Student: The target is TsaE, a tRNA threonylcarbamoyladenosine biosynthesis protein from the Terrabacteria group.

Target sequence: MGISYASASVEETQRLAALLAPALEEGDVLLLTGDLGAGKTHFAQGLAAALGIREVPTSPTFTLMSSYEGGRLPLYHFDLYRLDDAGELDDIDYFATIEGDGVSVVEWADKFCEACPEDHLLLDFSVRSDGVREIVITSAGLRGEALLEGLAQRL

Starting minibinder: QEKSEEELEFMFLRFMSDFEEKIETLISVIKNGDPNSKETKEKIAQVLKSMIKLFIGYVEFLKQ

Folding the sequences together gives this model.
């Protein structure tokens, strides 16, 4: 059970983020998966802009986490690829952060089952042969389902 | 403690993808902003600083 969103441009990917942002609350978690260069960072940029954040998010591949403040909610952007085991999640304050005062966007969370909270949205990004980005959105838990249902009504 | 050829290749590809993404972001900021505005200049500086962090991070990955 999920929805699919086709995006032909950066602007369309960022519009999806703008449709989701008003519903986001403290402690919400968005899991991003899929192809390199498929639009995950453009989505994060659109989300930051829709939250009123002035900074422009970029991939935290080597920094593991970046935080962005100044909007309606803090935005925390994680990339877990370089972590070797789930124990290292505590080293970067992962659980305290995702359960805290902002919205978290997490890349490579499926690397560790411990990193996937019961309530989340999952956005899977792919590039079709014609260059169109396809973003498949699914949910987990009651909060995730509410976010997905609300987003589907606004599409 | 040596990294596999596959891991090195993948991390190089990630580095290149991130760098291209930051270039695209920088171009977008320049095209869409007023070049004399403080906000546009701050965004440019922020993206450039993230490029420095990317290069430092990749160098540190190679040194491990």
């Amino acid at each position: 059970m999920g929805i699919s969103y086709a995006s032909a441009s950066v602007e369309e990917t960022q519009r999806l983020a703008a449709l989701l942002a008003p519903a986001l609350e403290e402690g919400d978690v968005l899991l991003l998966t899929g192809d390199l260069g498929a639009g995950k960072t453009h989505f994060a940029q659109g989300l930051a802009a829709a939250l009123g954040i002035r900074e422009v998010p970029t991939s935290p591949t080597f920094t593991l986490m970046s935080s962005y403040e100044g909007g309606r909610l803090p935005l925390y952007h994680f990339d877990l690829y370089r972590l070797d085991d789930a124990g290292e999640l505590d080293d970067i304050d992962y659980f305290a952060t995702i359960e805290g005062d902002g919205v978290s966007v997490v890349e490579w969370a499926d690397k560790f089952c411990e990193a996937c909270p019961e309530d989340h949205l999952l956005l899977d990004f792919s590039v079709r042969s014609d260059g169109v980005r396809e973003i498949v959105i699914t949910s987990a838990g009651l909060r995730g389902e509410a976010l997905l249902e609300g987003l589907a009504q606004r599409l | 403690q040596e990294k596999s050829e596959e891991e090195l290749e993948f991390m190089f590809l990630r580095f290149m993808s991130d760098f291209e993404e930051k270039i695209e972001t920088l171009i977008s900021v320049i095209k869409n902003g007023d070049p004399n505005s403080k906000e546009t200049k701050e965004k440019i500086a922020q993206v450039l600083k993230s490029m420095i962090k990317l290069f430092i991070g990749y160098v540190e990955f190679l040194k491990q």

Tutor: Every structure and effect on binding here comes from computation, not experiment.

Student: The binder's T25, in its first helix, hydrogen-bonds to target Q45 and rests against V56. What does T25H do?

Tutor: The mutant is less likely to bind, by the model. Its placement is too uncertain to read contacts from, though the ring may fit poorly where threonine sat. The starting design remains the current lead.

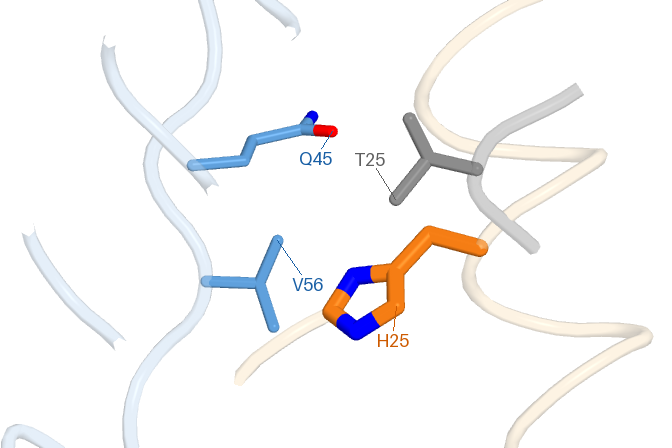
T25H near target Q45 and V56, with the old side chain gray, the new one orange and target residues blue. Here and below, any dashes link polar atoms that lie close in one sampled model; the description keeps to bonds found in a majority of the models.

Student: S50, in the binder's second helix, only grazes target T58. What about S50A?

Tutor: The modelled interface improves greatly, making this the current lead. Alanine also just grazes T58, and binder R14 loses its hydrogen bond to target T61, so contacts don't explain the gain. Alanine's preference for helices may contribute.

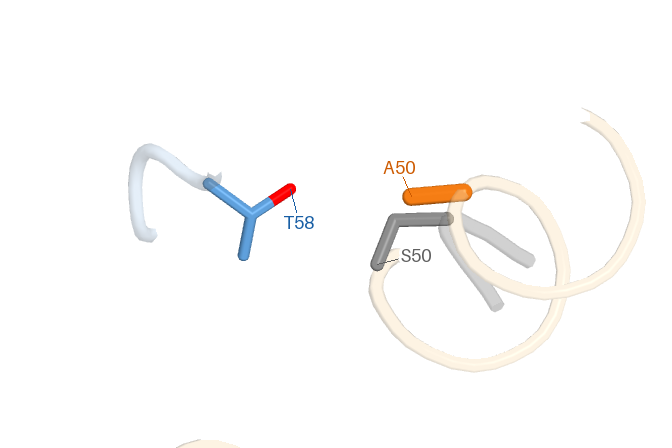
S50A beside target T58.

Student: Next is R14E/S17R/Q46D. In the first helix, R14 forms a salt bridge with target D79 and lies against L36, T61 and Y81, while S17 touches L36. In the second, Q46 touches target E55 and hydrogen-bonds to V56's backbone.

Tutor: This is predicted to destabilize the complex severely. E14 loses the bridge and only brushes target T61, to which R17 now hydrogen-bonds. D46 pairs with target R54 but sits near the like-charged E55. Reversing the charge facing D79 is a plausible culprit, though not isolated.

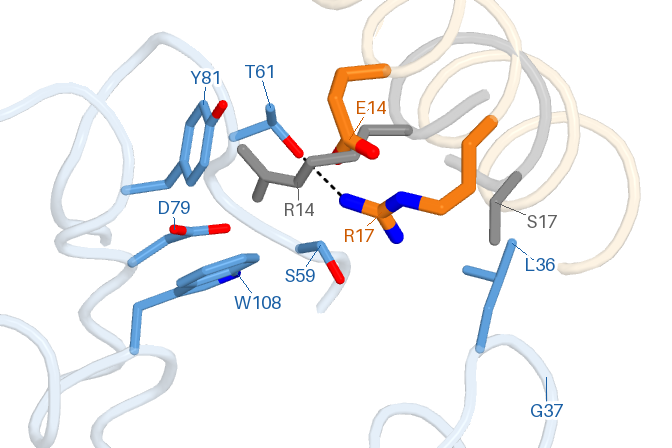
R14E and S17R near target L36, T61, D79 and Y81.

Student: What about Q46F alone, replacing the glutamine that meets target E55 and V56?

Tutor: It underperforms badly in silico. The ring lies against target Y68 instead, and losing the backbone hydrogen bond to V56 may be costly in this design.

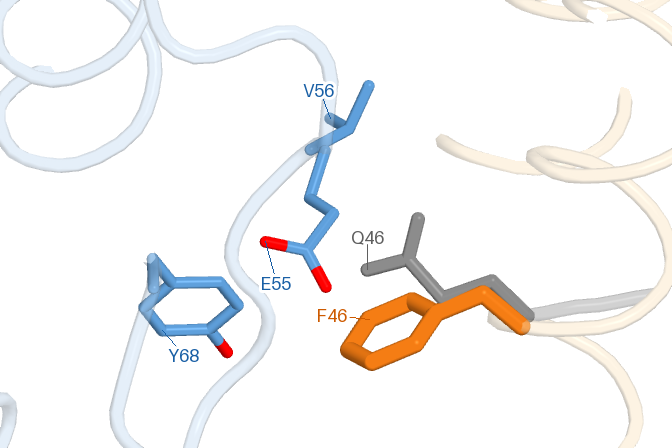
Q46F with target E55, V56 and Y68.

Student: D18E/K22L changes the first helix. D18 hydrogen-bonds to target T61, and K22 to T58 and the backbone of S59.

Tutor: The pair is more likely to bind, by the model, and becomes the current lead. E18 hydrogen-bonds to target T41, T58 and the S59 backbone, while L22 rests on T58. Binder E21 trades its bonds to the T41 and S59 side chains for one to the G39 backbone. Glutamate's longer reach may let it take over lysine's partners, but the mutations share the credit.

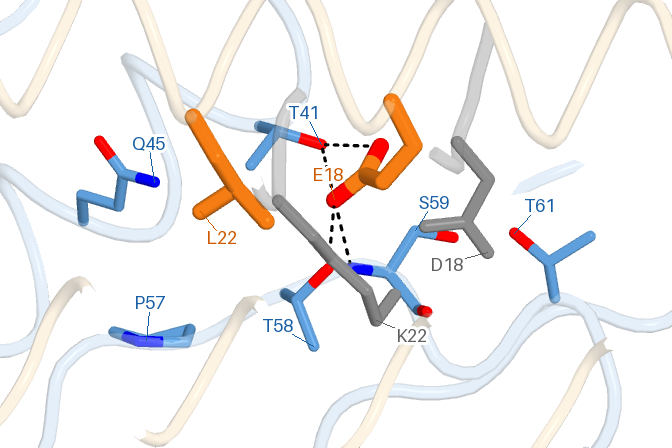
D18E and K22L among target T41, T58, S59 and T61.

Student: Q46 now lies against target R54, E55 and V56. How does Q46F fare in this setting?

Tutor: The modelled interface is about as good, so the current lead stays. Phenylalanine keeps the same neighbours. Glutamine no longer has its backbone hydrogen bond here, so perhaps there is less to lose.

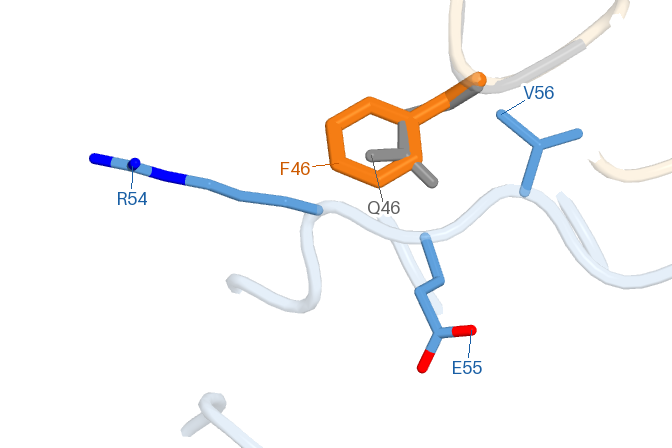
Q46F against target R54, E55 and V56.

Student: And S17A/L54N/F61Y? S17 hydrogen-bonds to the backbone of target G37. In the second helix, L54 touches target F62, and F61 touches F62 and R82.

Tutor: It outperforms in silico and is now the current lead. A17 settles against target L36, N54 only skims T58 and F62, and Y61 keeps phenylalanine's partners. Binder R14 regains contact with target Y81. A small nonpolar side chain may suit L36, but its share is unknown.

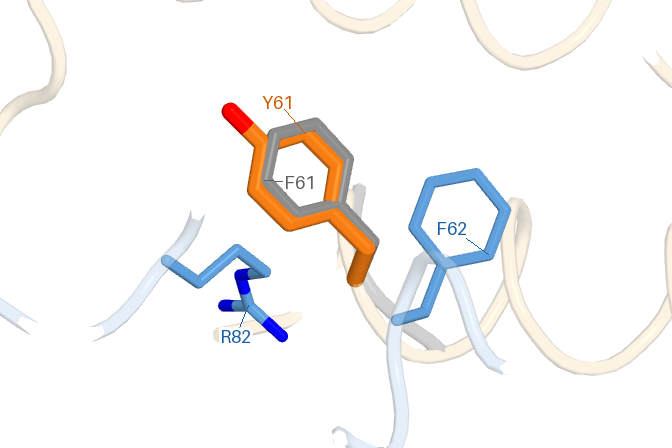
F61Y beside target F62 and R82.

Student: E24R/Y61F restores that phenylalanine. E24, in the first helix, touches target H42, and Y61 meets F62 and R82.

Tutor: Predicted binding is essentially unchanged, and neither mutation is kept. R24 adds contact with target V10 but approaches the positive R133. F61 keeps the same partners, suggesting that the hydroxyl matters little.

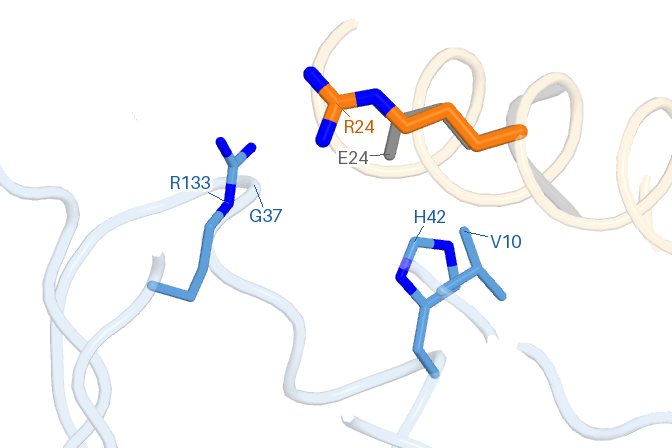
E24R near target V10, H42 and R133.

Student: What if E24D shortens the side chain touching target H42?

Tutor: It performs on a par with the current lead in silico. Aspartate still reaches H42, so length seems unimportant.

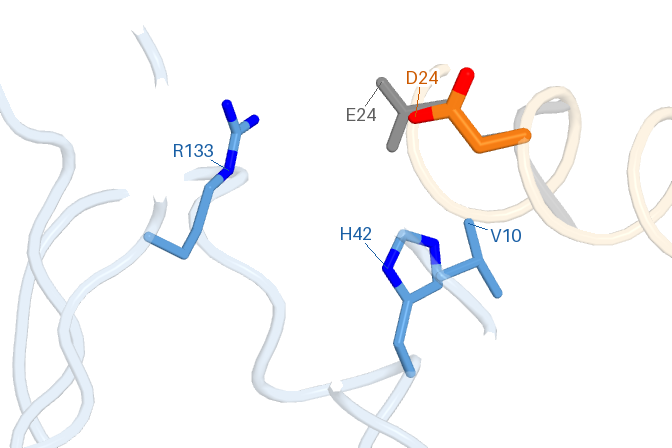
E24D with target V10, H42 and R133.

Student: In E20I/L22Y/Y61W, E20 in the first helix has no lasting target contact, L22 touches target T58, and Y61 touches F62 and R82.

Tutor: The modelled interface deteriorates. I20 makes no lasting contact either, and W61 keeps its partners. Y22 reaches target T41 and hydrogen-bonds to the P57 and S59 backbone, while binder E18 loses T41 and bonds to S59 and T61. Tyrosine may be displacing E18, though the cause is not isolated.

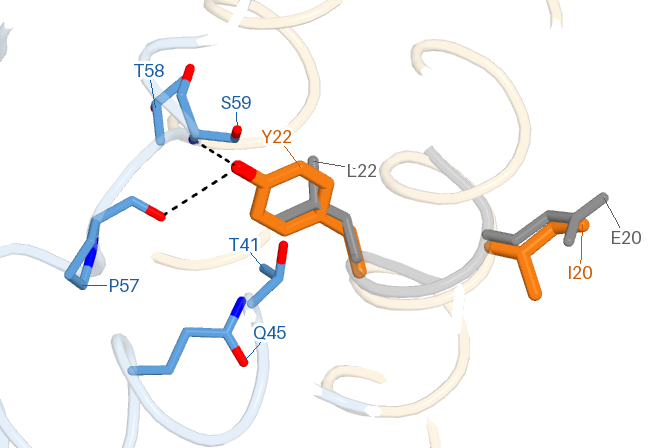
L22Y and E20I, with target T41, P57, T58 and S59.

Student: Does removing the charge beside target H42 with E24Q matter?

Tutor: The mutant is about as likely to bind, by the model, and is not adopted. Glutamine touches H42 too, so the charge appears dispensable.

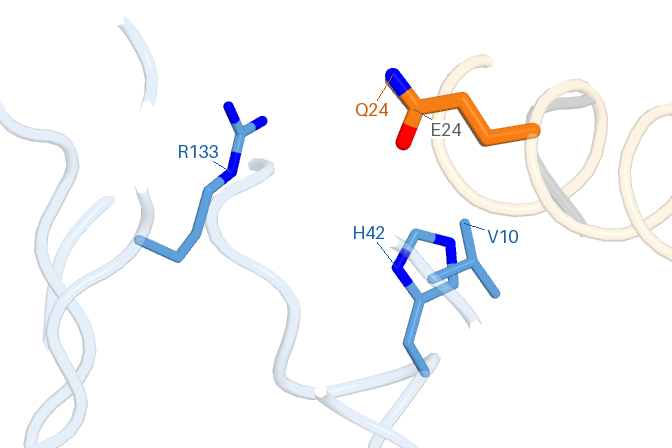
E24Q near target V10, H42 and R133.

Student: R14L replaces the arginine that pairs with target D79 and lies along L36, T61 and Y81.

Tutor: That is predicted to destabilize the complex sharply. Leucine retains T61 and Y81 but loses L36 and the salt bridge. With the earlier R14E mutant, this suggests that the site needs a long, positive side chain.

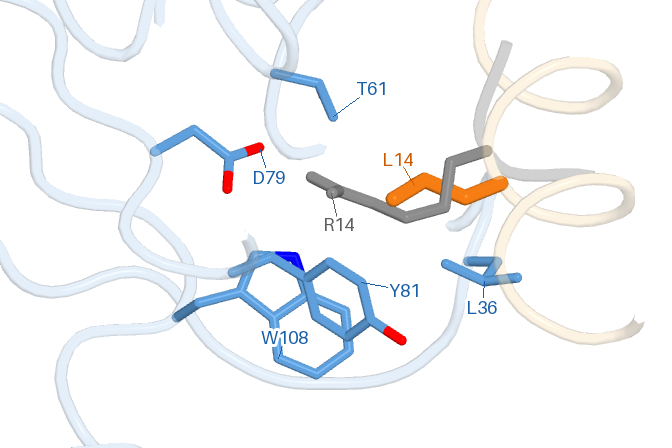
R14L amid target L36, T61, D79 and Y81.

Student: How about E21Y/T25Q/A50Q? E21 hydrogen-bonds to the backbone of target G39, T41 and H42, T25 bonds to Q45, and A50 touches T58.

Tutor: It is far less likely to bind, by the model, and no reliable arrangement emerges. All the replacements are larger, so crowding is possible. Tyrosine also lacks the carboxylate that suits backbone NH groups, but blame cannot be assigned.

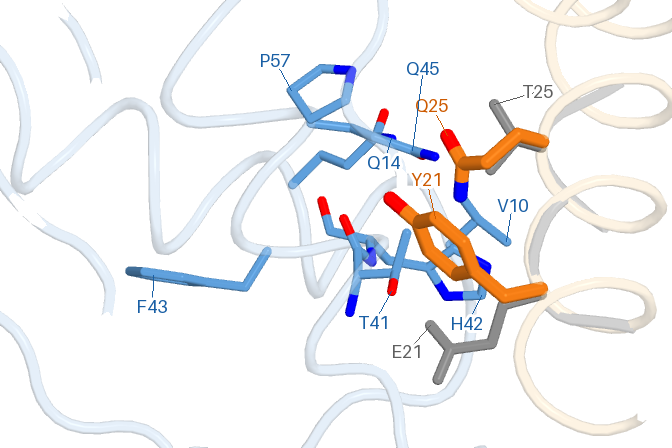
E21Y and T25Q laid onto the earlier design's pose, near target T41, H42 and Q45.

Student: Q46M replaces the glutamine lying on target R54, E55 and V56.

Tutor: The modelled interface holds level, and glutamine stays. Methionine touches only V56, suggesting that the other contacts add little.

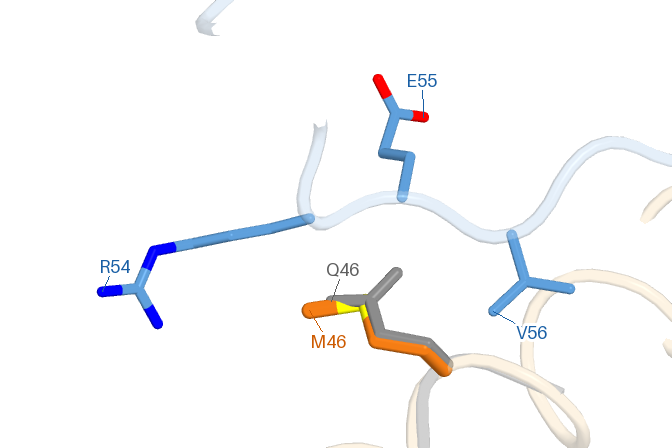
Q46M with target R54, E55 and V56.

Student: E42, in the second helix, has a salt bridge to target R54. What does E42K do?

Tutor: It is predicted to leave the complex about as stable, and is not kept. Lysine makes no persistent target contact. This bridge may be exposed to water, which would weaken its contribution.

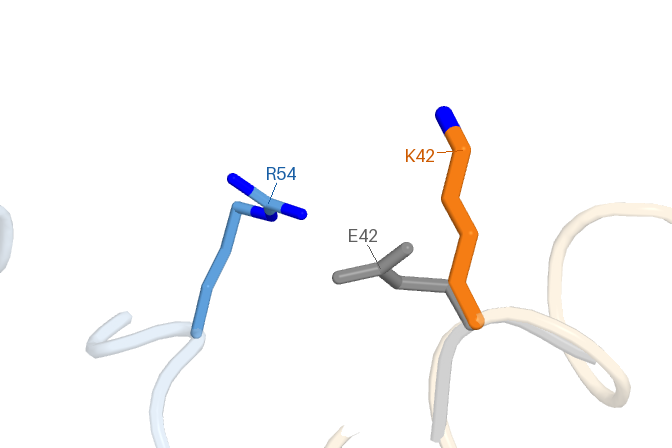
E42K near target R54.

Student: Consider A17Y/E18D/A50Y. A17 touches target L36, E18 bonds to T41, T58 and the S59 backbone, and A50 touches T58.

Tutor: The modelled interface deteriorates markedly. Y17 lies on target L36 and G37, Y50 on T58, and D18 bonds to S59 and T61. Binder E21 loses its bond to the target G39 backbone. Bulky rings, the shorter acid or both could be responsible.

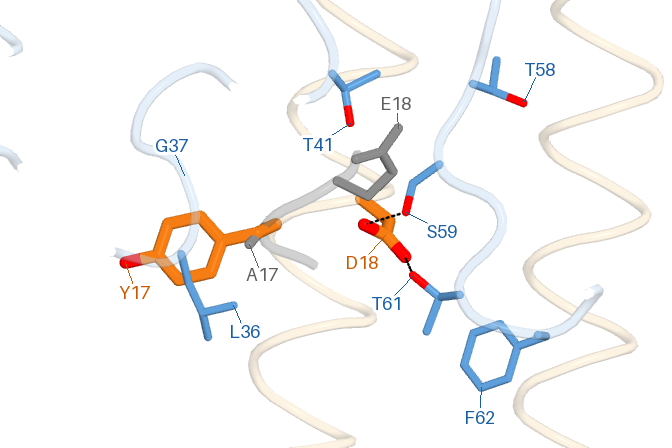
E18D and A17Y near target L36, G37, T41, S59 and T61.

Student: And E18M alone, at the glutamate bonded to target T41, T58 and S59?

Tutor: It falls far behind in silico. Methionine touches S59 and T61 without hydrogen bonding, and binder E21 loses its bonds to the backbone of target T41 and H42. This hydroxyl-rich patch seems to need a polar partner, which may also help position E21.

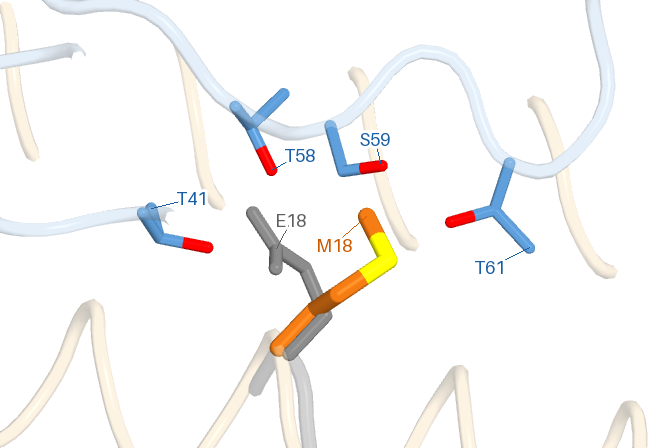
E18M among target T41, T58, S59 and T61.

Student: F15Y/A17V/L22M lies wholly in the first helix. F15 touches target F62, A17 touches L36, and L22 touches T58.

Tutor: This mutant is much less likely to bind, by the model. Y15 and M22 keep their partners, but V17 leaves target L36 and just brushes G37, while binder E18 loses T41. Branched valine may shift the helix, although any of these mutations could contribute.

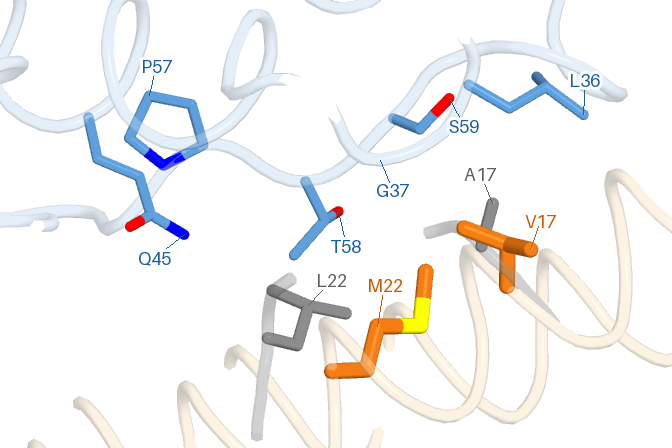
L22M and A17V near target L36, G37 and T58.

Student: S28, in the first helix, touches target V10 and hydrogen-bonds to E11. What about S28T?

Tutor: The modelled interface neither improves nor deteriorates appreciably, so serine stays. Threonine touches both residues without the hydrogen bond, which suggests that bond is minor.

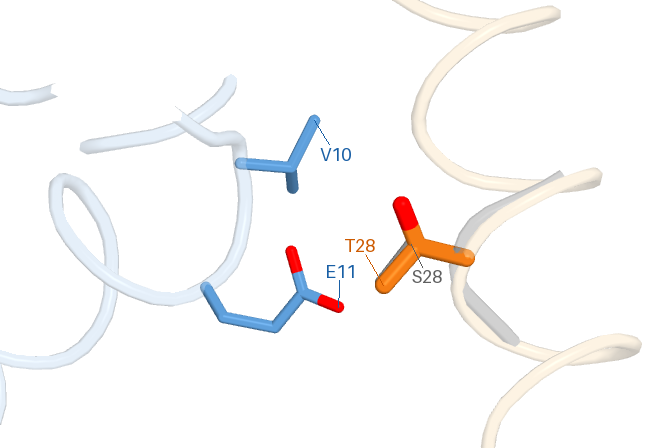
S28T beside target V10 and E11.

Student: Which design comes out best?

Tutor: The current lead, carrying S17A/D18E/K22L/S50A/L54N/F61Y. It greatly outperforms the start in silico, with a confidently predicted interface.

Final sequence: QEKSEEELEFMFLRFMAEFEELIETLISVIKNGDPNSKETKEKIAQVLKAMIKNFIGYVEYLKQ

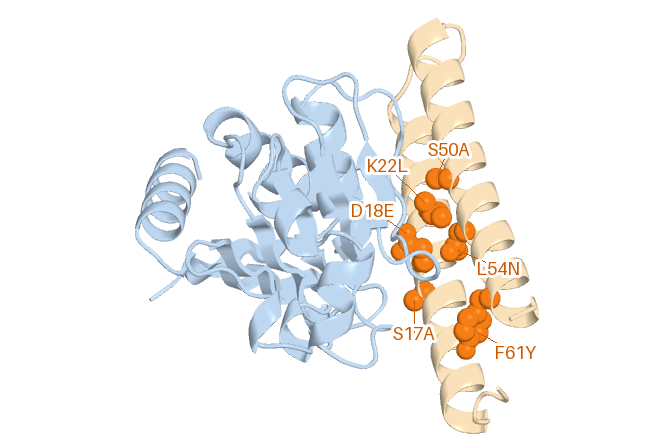
The final complex, with the target pale blue, the binder pale orange and side chains that differ from the start as orange spheres.

Student: What does this target want from a binder?

Tutor: The predictions favor arginine at binder position 14, paired with target D79, and glutamate at 18, hydrogen-bonding to target T41, T58 and S59. Nonpolar replacements at either are very costly in the model. Binder E21 engages the backbone of target G39, T41 and H42, though it is never changed alone.

They also favor alanine at binder position 50 and, less certainly, alanine at 17, leucine at 22 and threonine at 25. Larger residues there are best avoided, although most appear only in combinations. Binder F10, M11, F15, Y58 and Y61 supply nonpolar and aromatic contact across target L36, F62, Y81, R82 and W108, with their individual importance unresolved. Binder positions 24, 28 and 42 tolerate the changes tried, as does 46 once its backbone hydrogen bond is gone.